A tryptophan, set in a loop with a phenylalanine on a nearby strand, was the landmark of this site on a galectin from the nematode Bursaphelenchus. The binder was a 63-residue miniprotein that met the site with two helices. None of these designs was made or assayed: all structures and binding effects are computed predictions.

Target sequence: MGHNFEYTNPQLPFSLPTAGGLDVNAVIDIRGRLDNRTSEDFVINLSDGDDIALHVKVRFERNRQNIAFNSFEKGKWKKEVTKDVKLHNNDPAHLVVRVTEKGYFILFNGSHLGDFEHRLPAKHIQQFDLMGGIRVESLKLENFPHVEGMRHY

Starting binder: MTEKERKEKMVPILLRLLRALLDGNHDVQIIGLGLSPEEKERMVEAYGEMIKDTMRMIRELQK

Backbone model:
Amino acid sequence: MGHNFEYTNPQLPFSLPTAGGLDVNAVIDIRGRLDNRTSEDFVINLSDGDDIALHVKVRFERNRQNIAFNSFEKGKWKKEVTKDVKLHNNDPAHLVVRVTEKGYFILFNGSHLGDFEHRLPAKHIQQFDLMGGIRVESLKLENFPHVEGMRHY
Amino acid sequence: MTEKERKEKMVPILLRLLRALLDGNHDVQIIGLGLSPEEKERMVEAYGEMIKDTMRMIRELQK
């Protein structure tokens, strides 16, 4: 049975173990504003030990604006999927990632960016990280495994 | 310092390090930085090992 969690104005970086992995219909819902004060891209990682099953990077520099999806497997980046999106500092950012049977359904600011097929099993994901160039107003986790005791930083 | 306090201080530091290592690995692996194929492979492997160690350290602190 999955659980729902909500964090208001969490400090970054936010890091949470996901013991038991992520089931179909687990949802990560992040609302905030892009923030270039640290000159960092906005990033989430879903990790399985030494691998990253899903890496999402939101780039919003004046000369480079896109959202990229990839995996990091056995010490190497794999094939990146990149979607061009017009993004500026201080823009609202609403990223939704839902685990599906075939992959991850990814929505950004109301637009379906696409599906990223599973390259590694979602049931093996042990860690969720959220970091970088965003001031997060709301982080909602739906249908997640038990997440007792973990803290954002 | 308590274990909880140590985790609260160390995990953000390691996450920042992990981010930098992942970005560096991407620059070498994907961008290339003018490196020879042999230099590229050695550096990608070196970054990969540092990334694995950093991820392991984060997991150990969060047990």

In the starting model, the binder's first helix ran from the target's P13 across M131 to the aromatic pair, F72 and W77. Its second helix lay against the target's K76, F72 and D50 and ended near S15. Each candidate was compared with the reference, the best design up to that point.

## I51D

The change I51D ranked far worse than the starting design. Isoleucine on the second helix had rested against the target's F72. With aspartate there, no reliable pose emerged, so new contacts could not be read. A carboxylate is costly to shield from water and a poor partner for an aromatic face, which may explain the result.

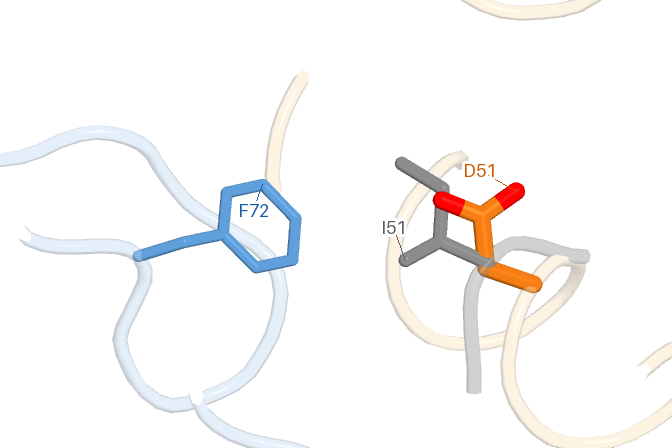
I51D near the target's F72, with the candidate laid onto the earlier pose, the old side chain in gray, the new in orange and the target in blue. In every panel, a dashed line is a polar contact in that particular model; the discussion ignores those that don't recur across predictions.

## L22H

With L22H in the first helix, the candidate was a far poorer predicted binder. Like leucine, histidine touched the target's I52, F72 and W77, and the backbone hydrogen bond to W77 survived. Elsewhere, the binder's L15 left the target's D129, and its R59 left G49. The unchanged local contacts do not explain the drop, though a polar ring plausibly suited this hydrophobic cluster less well than leucine.

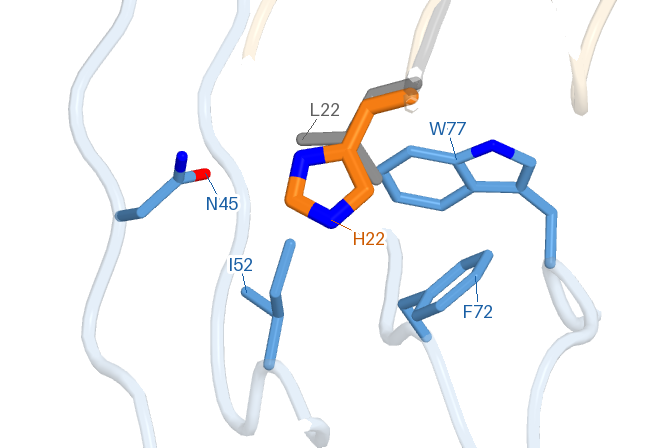
L22H among the target's N45, I52, F72 and W77.

## L15W and I51V

Together, L15W and I51V ranked far worse. Tryptophan on the first helix kept leucine's contacts with the target's P13 and D129 and also reached M131, while valine still met F72. The binder's N25 gained the target's W77, but its P12 slipped off P13. The bulky indole may have displaced this end of the helix, although the candidate could not separate the two changes.

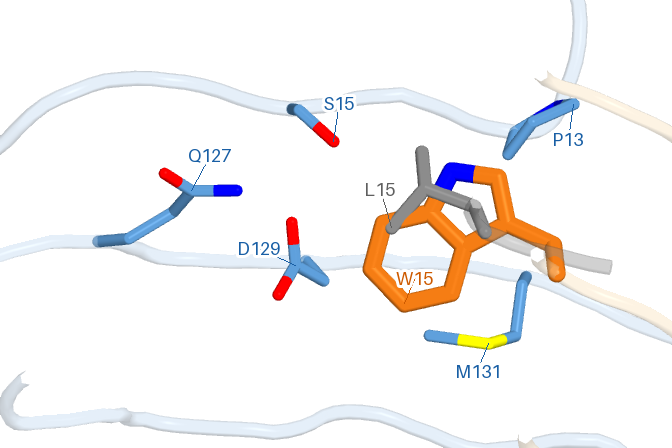
L15W with the target's P13, S15, Q127, D129 and M131.

## H26D

H26D gave a poorer predicted binder. Histidine on the first helix had lain against the target's W77. Aspartate instead formed salt bridges with the target's K57 and R59, close to the like charge of its D41. The pose shifted: the binder's L22 traded the target's I52 for H55, and its L15 traded D129 for S15. The new ion pairs apparently did not repay the lost ring contact and the nearby repulsion.

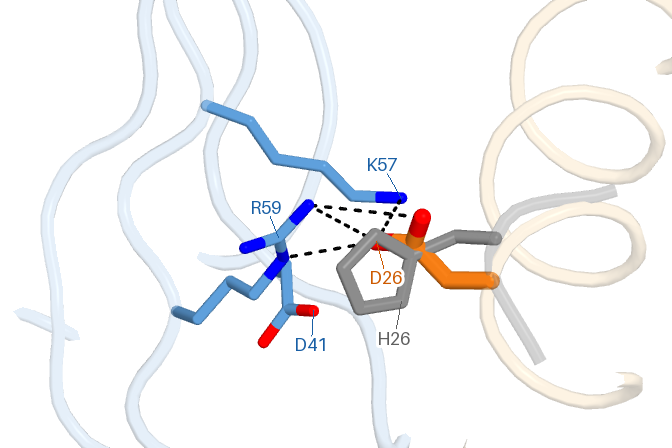
H26D with the target's D41, K57 and R59, the old binder laid onto the new pose.

## K52E

The charge reversal K52E ranked far worse. Lysine on the second helix had sat against the target's D50, and glutamate stayed there, placing one negative charge beside another. The binder's Q62 also lost its hydrogen bond to the target's Q127. Repulsion from D50 was the likely cause.

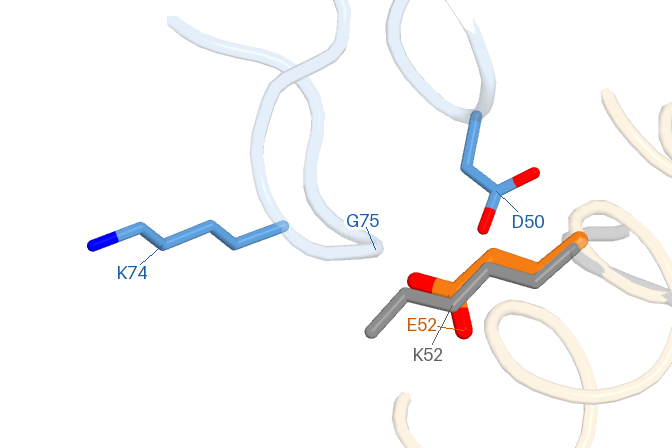
K52E with the target's D50, K74 and G75.

## K7R and L15D

The candidate carrying K7R and L15D was a much poorer predicted binder, and it had no dependable pose. Both positions lay in the first helix, where K7 had only grazed the target's Y153 and L15 had covered P13 and D129. An aspartate facing D129 seems the likelier culprit than an exchange of basic residues at the rim, but neither change was tried alone.

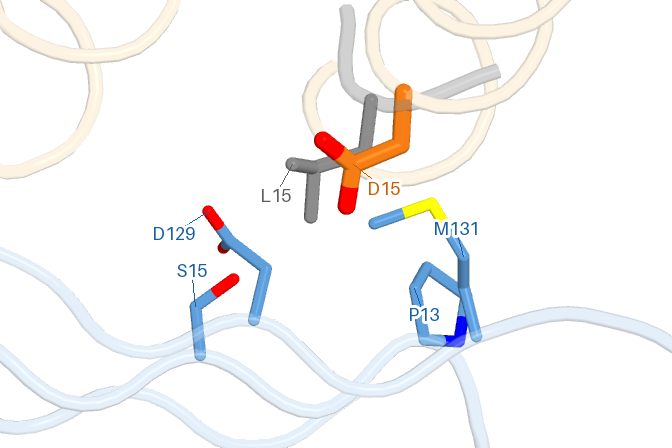
L15D near the target's P13, S15, D129 and M131.

## N25F

N25F ranked worse than the reference. Asparagine on the first helix had touched the target's F72 and hydrogen-bonded to the backbone of G75. Phenylalanine lay against F72, G75 and K76 but had no polar group to make that bond. The binder's V44 also lost the target's K76, and its D23 came near the like-charged D41. The hydrogen bond was probably worth more than the added nonpolar surface.

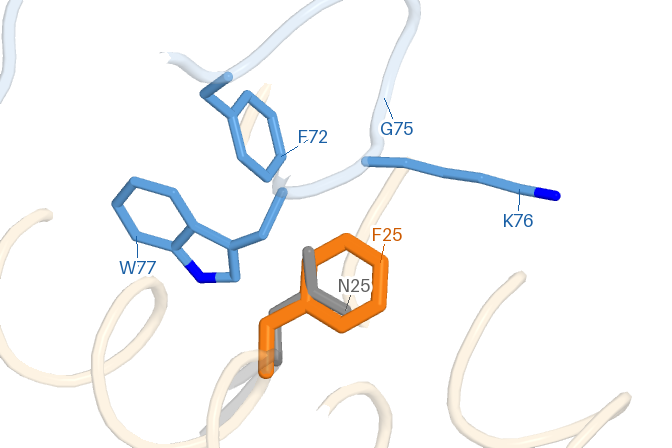
N25F with the target's F72, G75, K76 and W77.

## P12R

P12R made a better predicted binder and became the reference. Proline had touched the target's P13 and Y153. Arginine kept P13 and reached Q11 in place of Y153, and the binder's R16 settled onto P13 too. Proline lacks the amide hydrogen that a helix uses for its backbone bonding, so removing it may have steadied the first helix, while the long side chain extended along the target's loop.

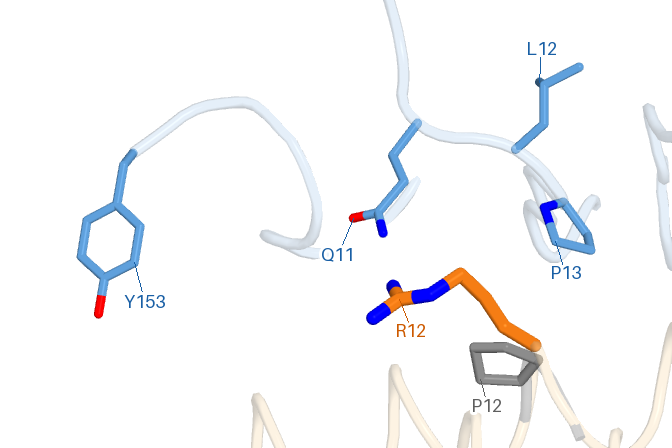
P12R with the target's Q11, L12, P13 and Y153.

## R19H and N25H

The pair R19H and N25H ranked better, and both were carried into the new reference. At position 19, arginine had lain on the target's E40 and M131, whereas histidine sat on V43 and M131. At position 25, histidine preserved the contact with F72 and the hydrogen bond to the G75 backbone, and added W77. Unlike phenylalanine, an imidazole can supply both a flat ring and a hydrogen bond, which may have suited this spot. How the two changes shared the gain remained unknown.

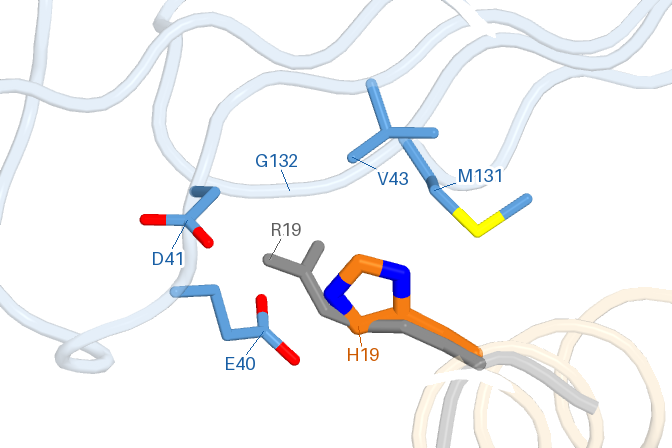
R19H with the target's E40, D41, V43, M131 and G132.

## R16L and I51V

R16L with I51V ranked about level with the reference and was not kept. Leucine on the first helix met the target's P13 as arginine had, and valine met F72 as isoleucine had. The binder's H19 exchanged the target's V43 for a hydrogen bond to D41, while its V11 gained Y153 and its M55 gained I52. Valine thus seemed tolerable at position 51, which cast suspicion on L15W in the earlier pairing.

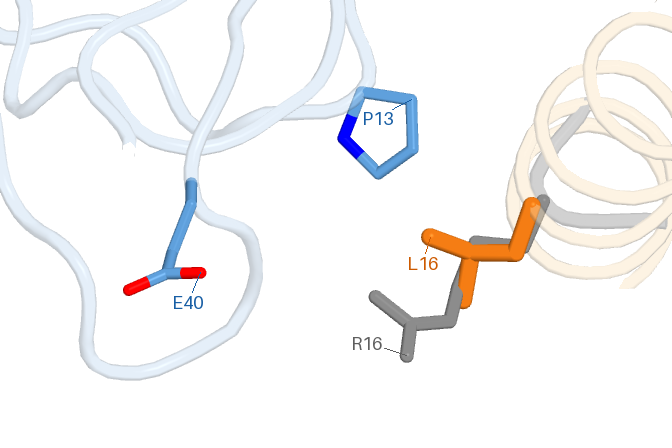
R16L with the target's P13 and E40.

## L22Y and Q62H

Combining L22Y and Q62H produced a far poorer predicted binder. Tyrosine still touched the target's I52 and W77, but position 22 lost F72 and the backbone hydrogen bond to W77. At the end of the second helix, histidine retained glutamine's hydrogen bond to the target's S15 and contact with P17, and added packing on S15 and Q127. The binder's R56 lost its salt bridge with D50. A poor fit of the larger ring at position 22 would agree with L22H, though Q62H could not be cleared.

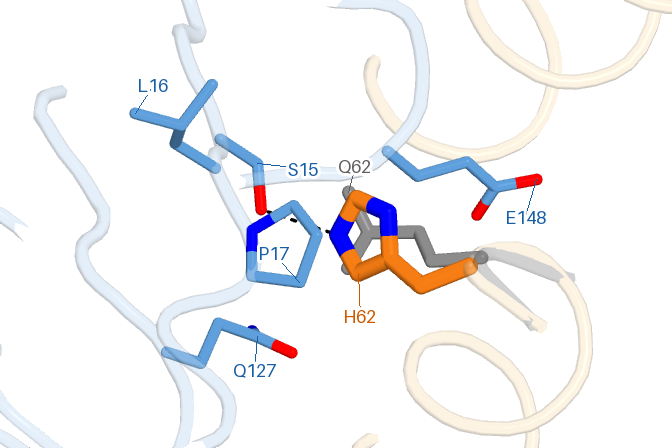
Q62H with the target's S15, L16, P17, Q127 and E148.

## L18V and R59F

L18V and R59F together ranked worse. L18, on the first helix, had only brushed the target's D129, and valine found no lasting partner. The binder's R59, on the second, had formed a salt bridge with D50 and both touched G49 and hydrogen-bonded to its backbone. Phenylalanine gave these up and merely skimmed Q126 and Q127. The binder's E8 gained the target's Y153, and its R12 bonded to the P13 backbone, but losing the arginine probably mattered more.

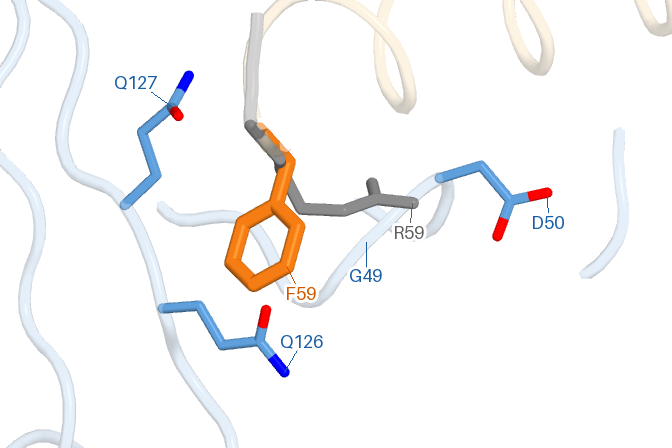
R59F with the target's G49, D50, Q126 and Q127.

## H19Y

H19Y was neither a better nor a poorer predicted binder, and histidine stayed. Tyrosine kept the contacts with the target's V43 and M131, reached E40 and hydrogen-bonded to the backbone of D41. The position evidently had room for either ring, but the extra contacts brought no clear benefit.

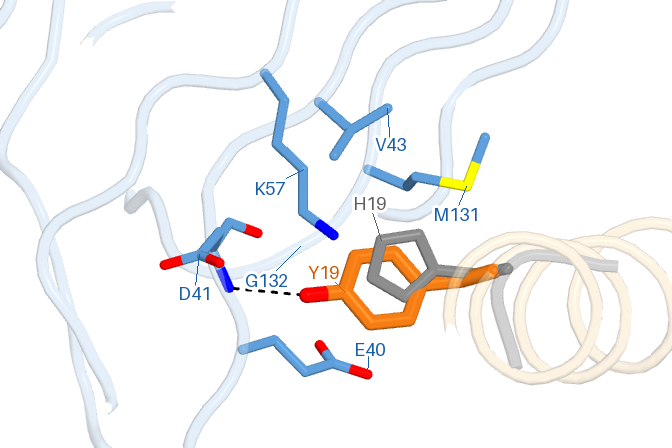
H19Y with the target's E40, D41, V43, K57, M131 and G132.

## L15N

On its own, L15N ranked worse. In this reference, leucine lay on the target's P13, D129 and M131. Asparagine kept P13 and hydrogen-bonded to S15 and D129, but left M131, and the binder's Q62 lost its own bond to S15. Along with the tryptophan and aspartate candidates, this suggested a preference for a medium-sized nonpolar side chain, even with polar partners within reach.

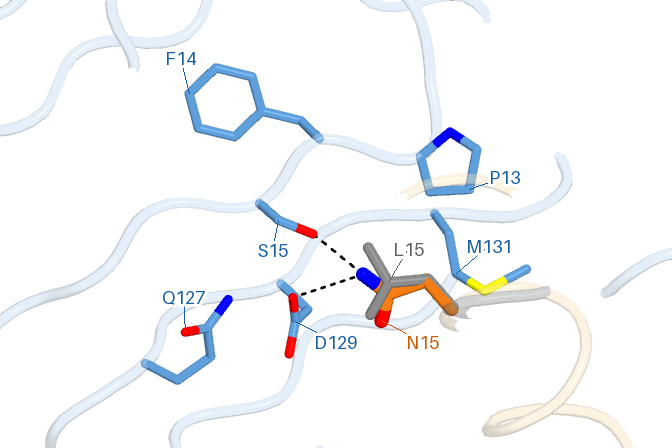
L15N with the target's P13, F14, S15, Q127, D129 and M131.

## V11G and Q29I

A much poorer predicted binder resulted from V11G and Q29I, both in the first helix. Valine had made only glancing contact with the target's S15, as glycine did with Y153. Glutamine had lain on K76 and W77 and hydrogen-bonded to the W77 backbone, whereas isoleucine kept only the packing on W77. The binder's R16 also left the target's P13. The lost bond, glycine's tendency to loosen a helix, or both could have been responsible.

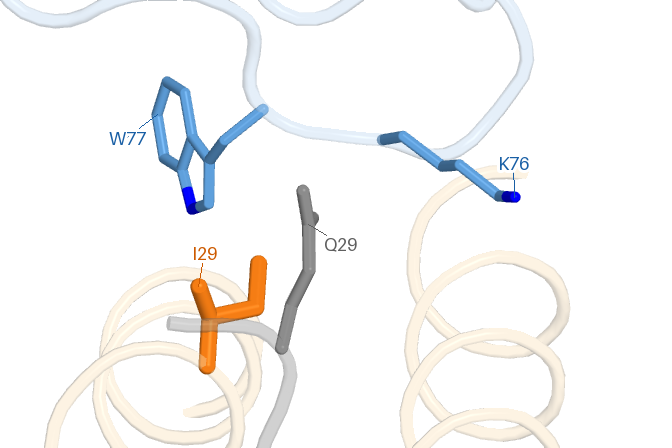
Q29I with the target's K76 and W77.

## I30L

I30L left the ranking essentially unchanged and was not adopted. Both isomers rested on the target's W77, presumably offering similar nonpolar surface. Further back along the first helix, the binder's E8, V11 and R12 picked up the target's Y153, to no evident advantage.

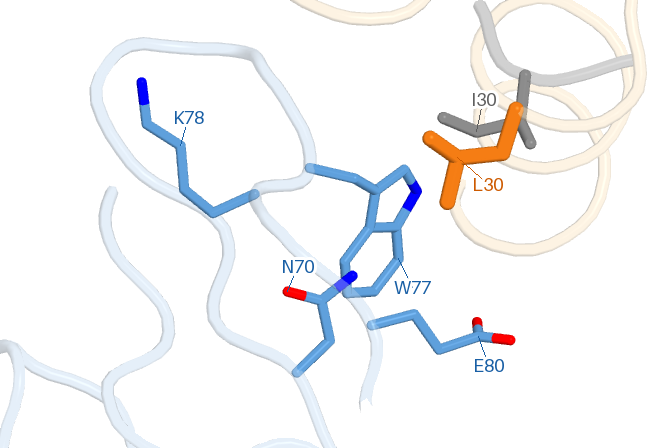
I30L with the target's N70, W77, K78 and E80.

## The design and its site

The best design carried P12R, R19H and N25H. It ranked better than the start, and its interface was predicted with confidence.

Final binder: MTEKERKEKMVRILLRLLHALLDGHHDVQIIGLGLSPEEKERMVEAYGEMIKDTMRMIRELQK

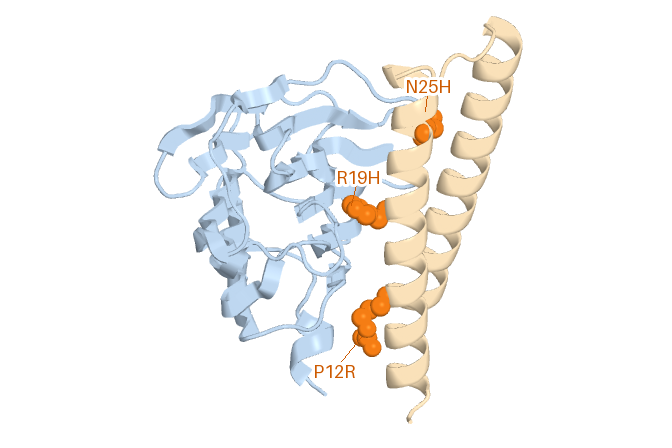
The final complex, with the target in pale blue, the binder in pale orange and the side chains that differ from the start as orange spheres.

Around the target's F72 and W77, the predictions favored aliphatic side chains: leucine at binder position 22, isoleucine or probably valine at 51, and isoleucine or leucine at 30. Beside these, they favored histidine at 26 and side chains able to bond to the loop's backbone, histidine at 25 and glutamine at 29, although the evidence for those two came partly or wholly from paired changes.

Along the target's P13 and M131, they favored leucine at 15, arginine over proline at 12, and either histidine or tyrosine at 19. Facing the target's D50, they favored positive charge, supplied by the binder's K52, R56 and R59.

The predictions argued against acidic residues at 15, 26, 51 and 52, against rings at 22, and against giving up the hydrogen bonds to the target's backbone. Added contacts alone were a weak guide, since several candidates gained them and ranked no better.